Client: Which surface of the target does this binder cover?

Consultant: The target is a GIY-YIG domain-containing protein from Mastigocoleus. The binder lies across its N-terminal loops, a strand and a neighbouring helix. All structures and binding outcomes here are computed, not measured.

Client: The target sequence is: MIVPKAVKPKLLPSIRLDNLEKLPEIAAIYFVLNDKEEVLYIGKTENIKQKWNSNAKQELLKVTRNAIITYFPVASADSLNQIETTLIKWFKPEYNVTEKNDCQFR

The starting 83-residue minibinder is: DEEEEEEEEEFSEAEQELYTRAALRAQSTIARRAKRLSRKEIRSLIRRIVAVFRKRNPGFDEAYLEQLYYIALFIIEVARKNQ

Each trial edits the incumbent, the best binder so far. If we make Val78Asn, do we lose affinity?

Consultant: No, predicted affinity is kept. Val78, on the binder's third helix, rests against target Gln82 and Ile83. Asparagine gives up Ile83 but hydrogen-bonds to target Thr86, apparently an even trade. The starting design remains the incumbent.

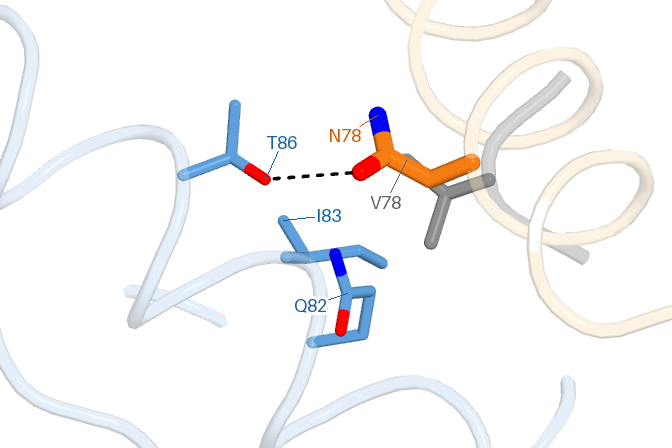
Val78Asn near target Gln82, Ile83 and Thr86, with the old side chain gray, the new one orange and target residues blue. Here and below, any dashes link polar atoms that lie close in one sampled model; the text counts only contacts that most of the models share.

Client: Is Gln27Thr expected to be affinity-enhancing or affinity-reducing?

Consultant: Expected to be neither, so it is not kept. Gln27, on the binder's first helix, hydrogen-bonds to the backbone of target Pro73 and Ala75. The shorter threonine loses both bonds and only grazes target Phe72. Binder Tyr19 and Ala23 now reach Phe72, which may compensate.

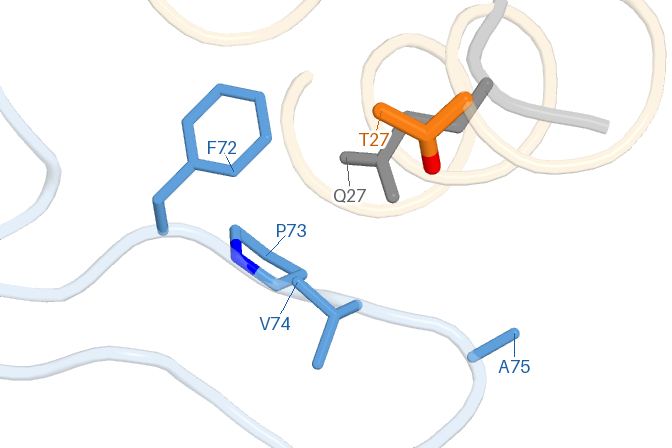
Gln27Thr beside target Phe72, Pro73, Val74 and Ala75.

Client: Can you tell me whether Glu9Trp damages the interface?

Consultant: No, binding likely holds. Glu9, in the binder's N-terminal loop, makes a backbone hydrogen bond to target Ser14, whereas tryptophan finds no lasting partner. That bond looks dispensable, and the incumbent stays.

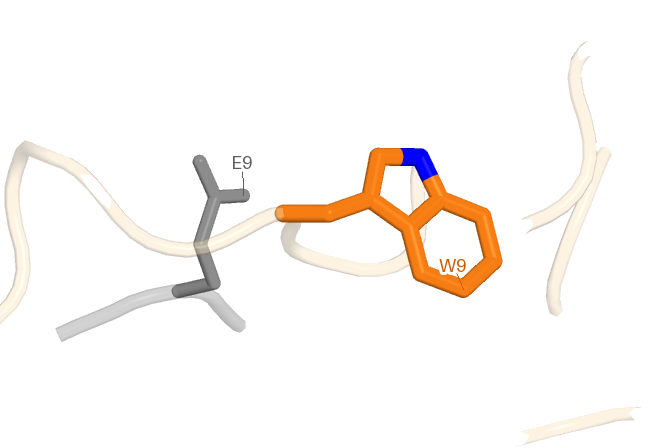
Glu9Trp, with the old binder laid onto the new pose and no target residue near enough to draw.

Client: After Glu7Leu and Phe74His, how well does this binder bind?

Consultant: Probably less well than before, so both are dropped. Loop position 7 just brushes target Arg16 either way. On the third helix, Phe74 nestles among target Pro4, Ile83, Thr86 and Leu87, while the more polar histidine keeps only Thr86. Lost hydrophobic contact is the likelier cause, though the paired edits leave that uncertain.

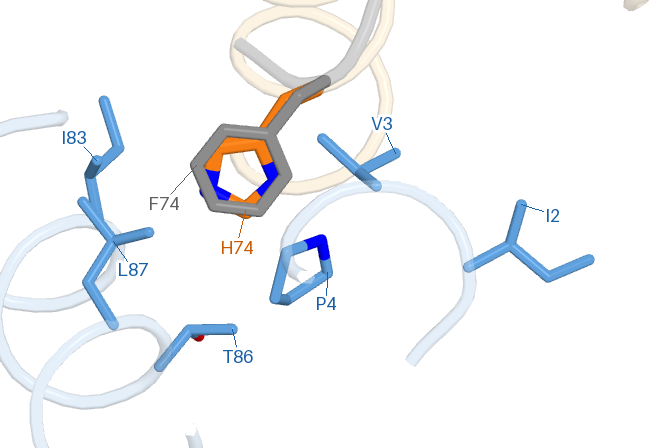
Phe74His among target Ile2, Val3, Pro4, Ile83, Thr86 and Leu87.

Client: Are Thr20Val and Ile71Thr together tolerated without loss of affinity?

Consultant: Yes, predicted affinity even improves, making this the incumbent. On the first helix, valine keeps threonine's contacts with target Ile26 and Pro73 and adds target Tyr71. On the third, binder Thr71 retains target Val7 and Phe72 but releases Leu12. Replacing a hydroxyl with a methyl plausibly suits the nonpolar patch under position 20, but neither edit can be credited alone.

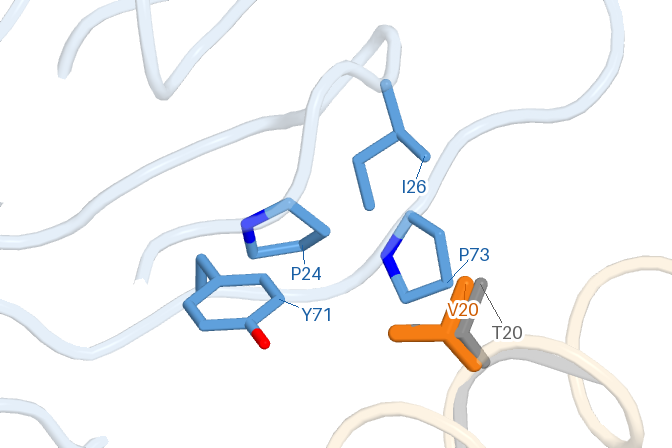
Thr20Val near target Pro24, Ile26, Tyr71 and Pro73.

Client: If we make Val78Thr, do we lose affinity?

Consultant: No, modelled affinity is kept. Threonine has valine's branched shape and touches the same target residues, Gln82 and Ile83. As with asparagine, some polarity seems acceptable here. The incumbent stands.

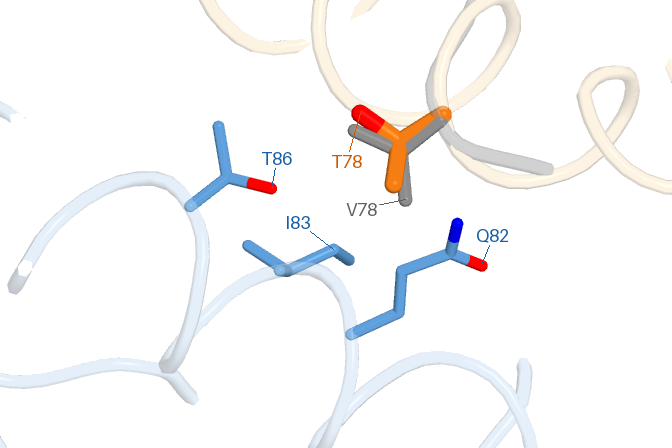
Val78Thr beside target Gln82, Ile83 and Thr86.

Client: Is Glu9Lys expected to enhance or reduce affinity?

Consultant: Expected to do neither, and it is set aside. The backbone bond to target Ser14 survives the charge reversal, and binder Glu10 gains a salt bridge to target Arg16. Side-chain identity seems to matter little at position 9.

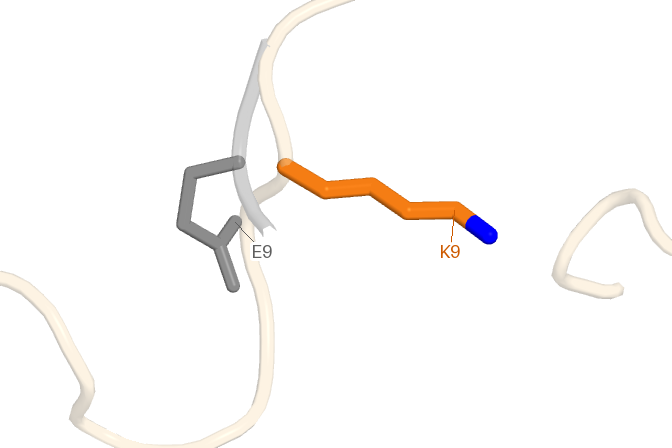
Glu9Lys, with no target residue close enough to show.

Client: Would Glu6Arg with Glu9Pro damage the interface?

Consultant: No, binding likely holds, with no change of incumbent. Position 6 loses a faint touch on target Arg16, and position 9 loses its bond to target Ser14. This stretch of loop appears to contribute little.

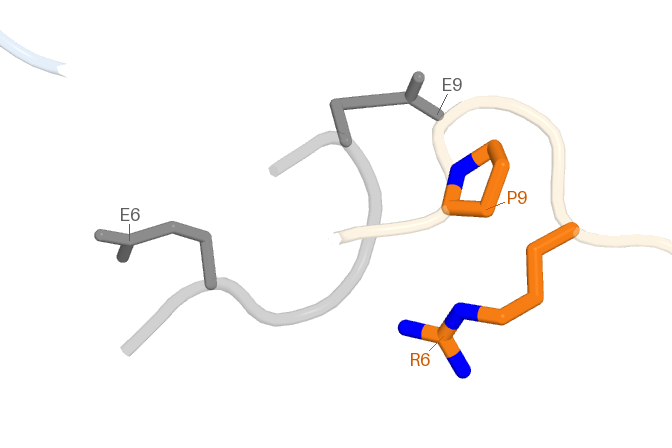
Glu6Arg and Glu9Pro, with the old binder overlaid on the new pose and no target residue within drawing range.

Client: After Gln67Tyr, how well does this binder bind?

Consultant: Probably far less well, so glutamine stays. From the third helix, it hydrogen-bonds to the backbone of target Ala6 and Lys8 and lies against Val7, Lys8 and Leu11. Tyrosine reaches target Leu12 but loses Val7 and the Ala6 bond, while binder Ala63 and Tyr64 each lose a target leucine. The ring seems a poor substitute for a slim amide that can both donate and accept hydrogen bonds.

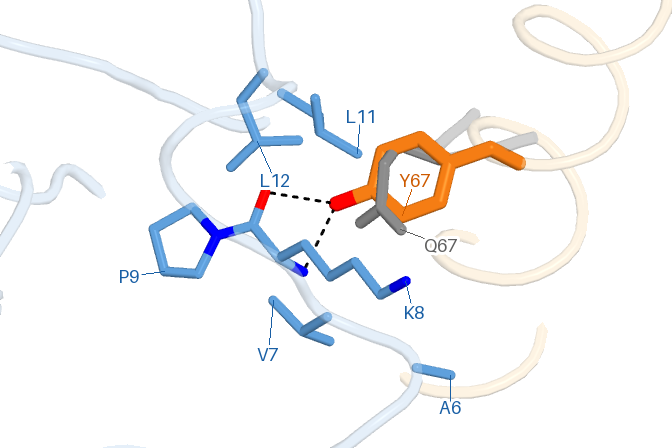
Gln67Tyr along target Ala6, Val7, Lys8, Pro9, Leu11 and Leu12.

Client: Is Gln27Trp tolerated without loss of affinity?

Consultant: No, predicted affinity drops sharply, and the edit is rejected. Tryptophan leans on target Phe72 and Pro73 without either backbone bond. Binder Gln16 also loses its bonds to target Lys22 and Tyr71. Since threonine shed the position 27 bonds harmlessly, I suspect the bulky ring displaces the first helix.

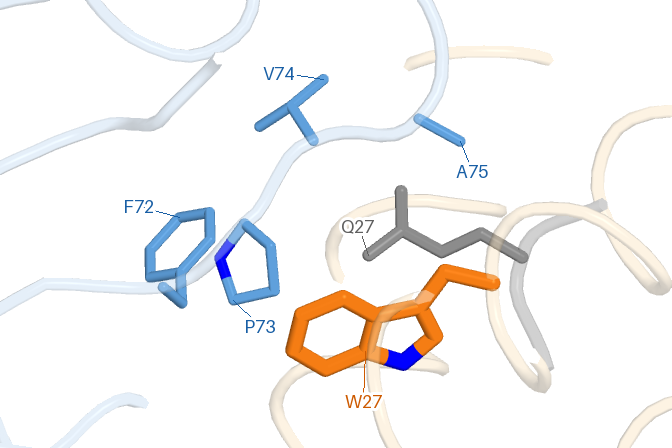
Gln27Trp against target Phe72, Pro73, Val74 and Ala75.

Client: If we make Glu5Arg and Asn82Glu, do we lose affinity?

Consultant: No, computed affinity is kept, as is the incumbent. Loop position 5 has no persistent target contact either way. At the end of the third helix, glutamate still touches target Gln82 but lacks asparagine's hydrogen bond, which appears expendable.

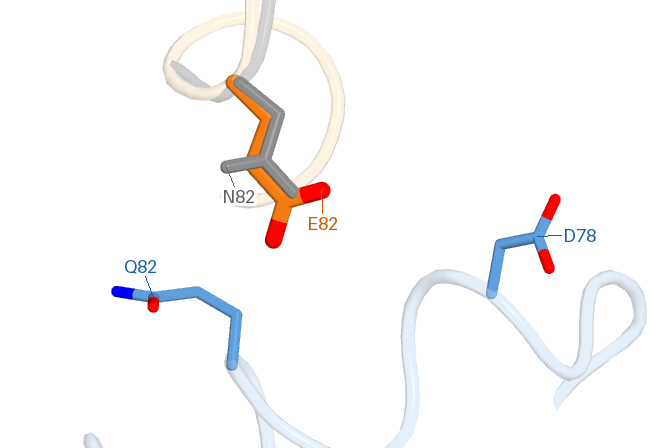
Asn82Glu near target Asp78 and Gln82.

Client: Is Gln27Met expected to be affinity-enhancing or affinity-reducing?

Consultant: Expected to be reducing, so it is discarded. Methionine contacts target Phe72 and Ala75 without the backbone bonds, while binder Val20 loses target Pro73 and binder Leu24 loses target Ala75. A long side chain may fit here only if it can pair with that backbone, whereas short threonine stays out of the way.

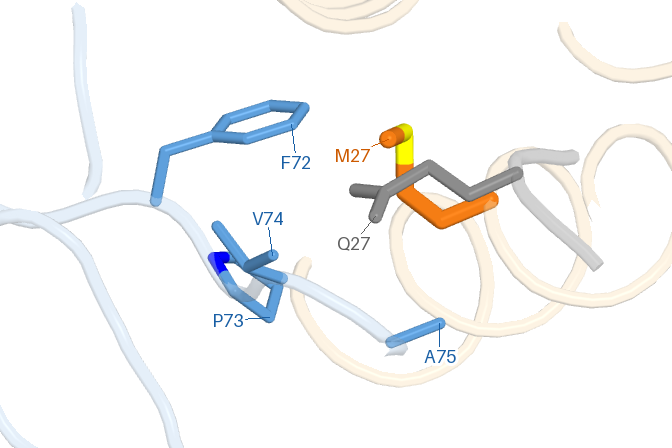
Gln27Met beside target Phe72, Pro73, Val74 and Ala75.

Client: Can you tell me whether Glu10Asp with Glu13Gln harms the interface?

Consultant: No, binding likely holds, and the incumbent remains. In the loop, the shorter aspartate stays against target Ile15 and Arg16 but loses hydrogen bonds to Arg16 and Asn19. On the first helix, position 13's contact with target Lys22 fades. These polar contacts may be worth little because water competes for them.

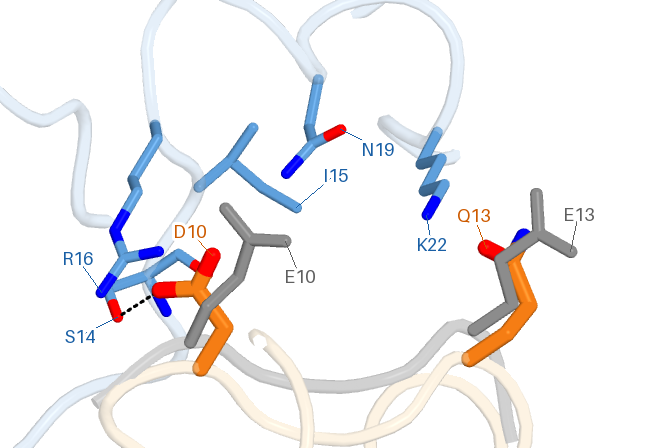
Glu10Asp and Glu13Gln near target Ser14, Ile15, Arg16, Asn19 and Lys22.

Client: After Tyr70Ala, how well does this binder bind?

Consultant: Probably better than before, and it becomes the incumbent. On the third helix, tyrosine touches target Ile2 and Ala6, while alanine keeps only Ala6. Far away, binder Glu10 gains a salt bridge to target Arg16, but that accompanied Glu9Lys without benefit. The contacts don't explain the gain; perhaps the target's N-terminus has more room to settle.

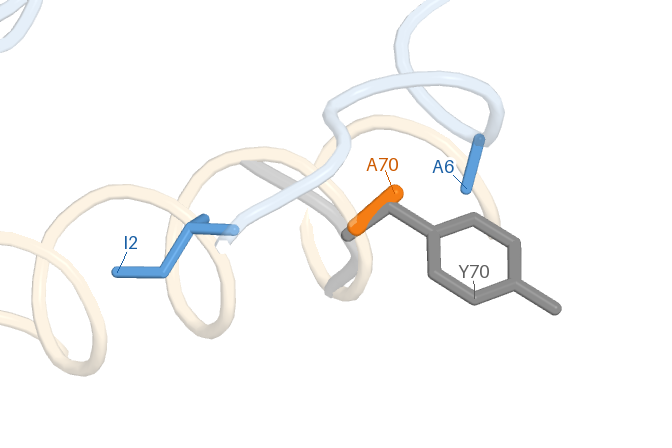
Tyr70Ala beside target Ile2 and Ala6.

Client: Is Glu77Ala tolerated without loss of affinity?

Consultant: Yes, with predicted affinity unchanged, so it is not adopted. On the third helix, glutamate's glancing contact with target Ile2 becomes a firmer one with alanine, a nonpolar match that seems too small to matter.

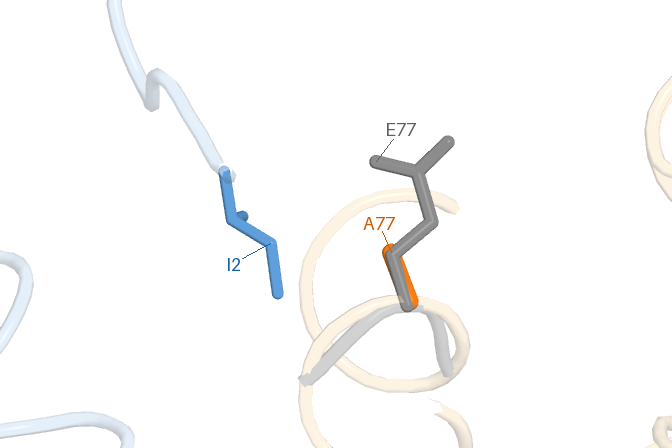
Glu77Ala next to target Ile2.

Client: If we make Leu24Ile and Gln27Tyr, do we lose affinity?

Consultant: Yes, predicted affinity falls steeply, and neither is kept. On the first helix, position 24 retains target Pro73 but trades Ala75 for Ile26. Tyrosine lies against target Val74 and Ala75 without glutamine's backbone bonds. The tryptophan result points toward the ring at 27, though isoleucine may share the blame.

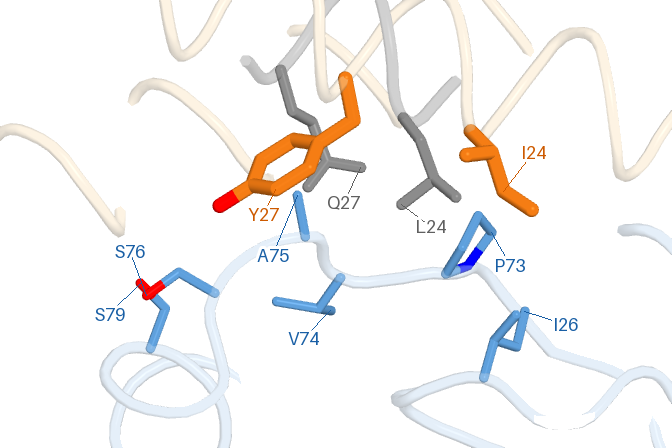
Gln27Tyr and Leu24Ile near target Ile26, Pro73, Val74, Ala75, Ser76 and Ser79.

Client: Are Gln67Tyr and Phe74Trp together expected to enhance or reduce affinity?

Consultant: Expected to reduce it greatly, so the incumbent stays. Tyr67 again keeps just one backbone bond, this time to target Ala6. Trp74 occupies much the same hydrophobic pocket as phenylalanine, gaining target Val3 but losing Ile2 and Val7. Gln67Tyr alone causes a large predicted loss, so this says little about tryptophan.

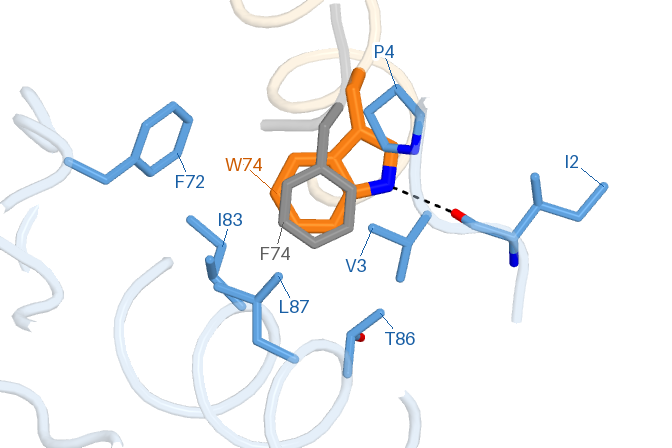
Phe74Trp among target Ile2, Val3, Pro4, Phe72, Ile83, Thr86 and Leu87.

Client: Does Lys81Leu damage the interface?

Consultant: No, binding likely holds, and the edit is left out. Near the end of the third helix, both side chains touch target Ile2. Lysine's hydrocarbon stem presumably already supplies what leucine offers.

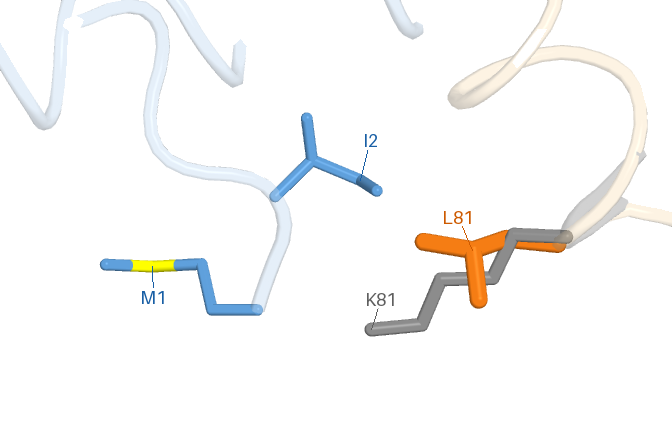
Lys81Leu near target Met1 and Ile2.

Client: After Tyr19Trp, how well does this binder bind?

Consultant: Probably better than before, making it the incumbent. On the first helix, Tyr19 touches only target Pro13, while tryptophan spans Leu12, Pro13, Phe72 and Pro73. Its broader ring plausibly joins the target's loop and strand into one nonpolar contact surface. Binder Glu13 also gains a salt bridge to target Lys22, although binder Gln16 loses its bond to target Tyr71.

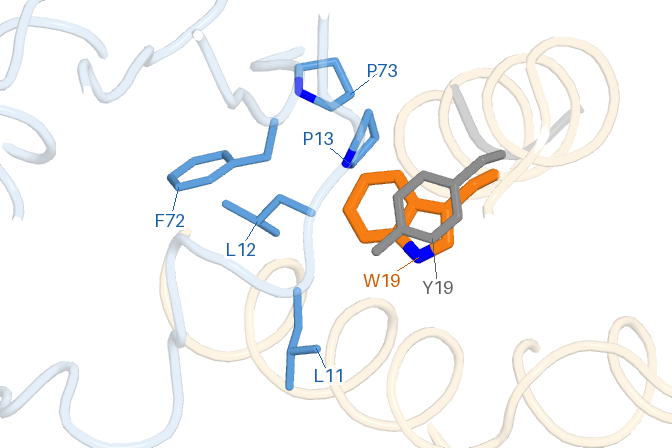
Tyr19Trp among target Leu11, Leu12, Pro13, Phe72 and Pro73.

Client: Which design is best overall?

Consultant: That one, carrying Tyr19Trp, Thr20Val, Tyr70Ala and Ile71Thr. It is predicted to bind far better than the starting design, with a confidently modelled interface.

Its sequence is: DEEEEEEEEEFSEAEQELWVRAALRAQSTIARRAKRLSRKEIRSLIRRIVAVFRKRNPGFDEAYLEQLYATALFIIEVARKNQ

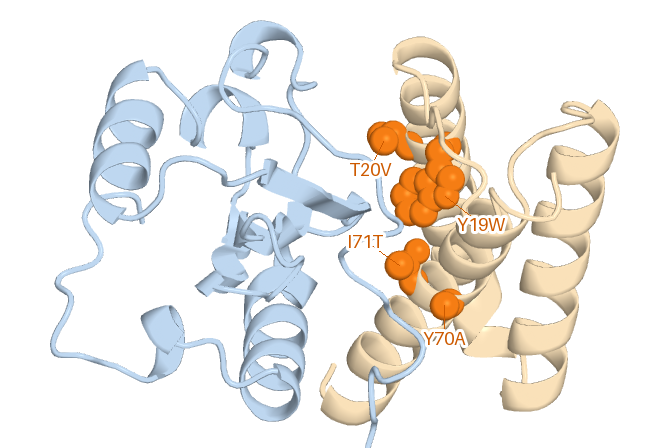
The final complex, with the target pale blue, the binder pale orange and side chains changed from the start as orange spheres.

Client: So what does this target want from a binder?

Consultant: The predictions favor nonpolar coverage from two helices, with glutamines reaching the target's backbone. On the first helix, they favor a broad aromatic at 19 over target Leu12, Pro13, Phe72 and Pro73, with Val20 and Leu24 against Pro73. On the third, they favor Phe74 in the pocket around target Pro4, Ile83 and Leu87, and a small residue at 70. Val20 and Thr71 are supported only as a pair.

Binder Gln67 suits the backbone of target Ala6 and Lys8, and binder Gln27 that of target Pro73 and Ala75, though threonine also serves at 27. The edits tried in the binder's N-terminal loop and at 77, 78, 81 and 82 show no clear predicted effect. Avoid tyrosine at 67, aromatics or methionine at 27 and, more tentatively, histidine at 74.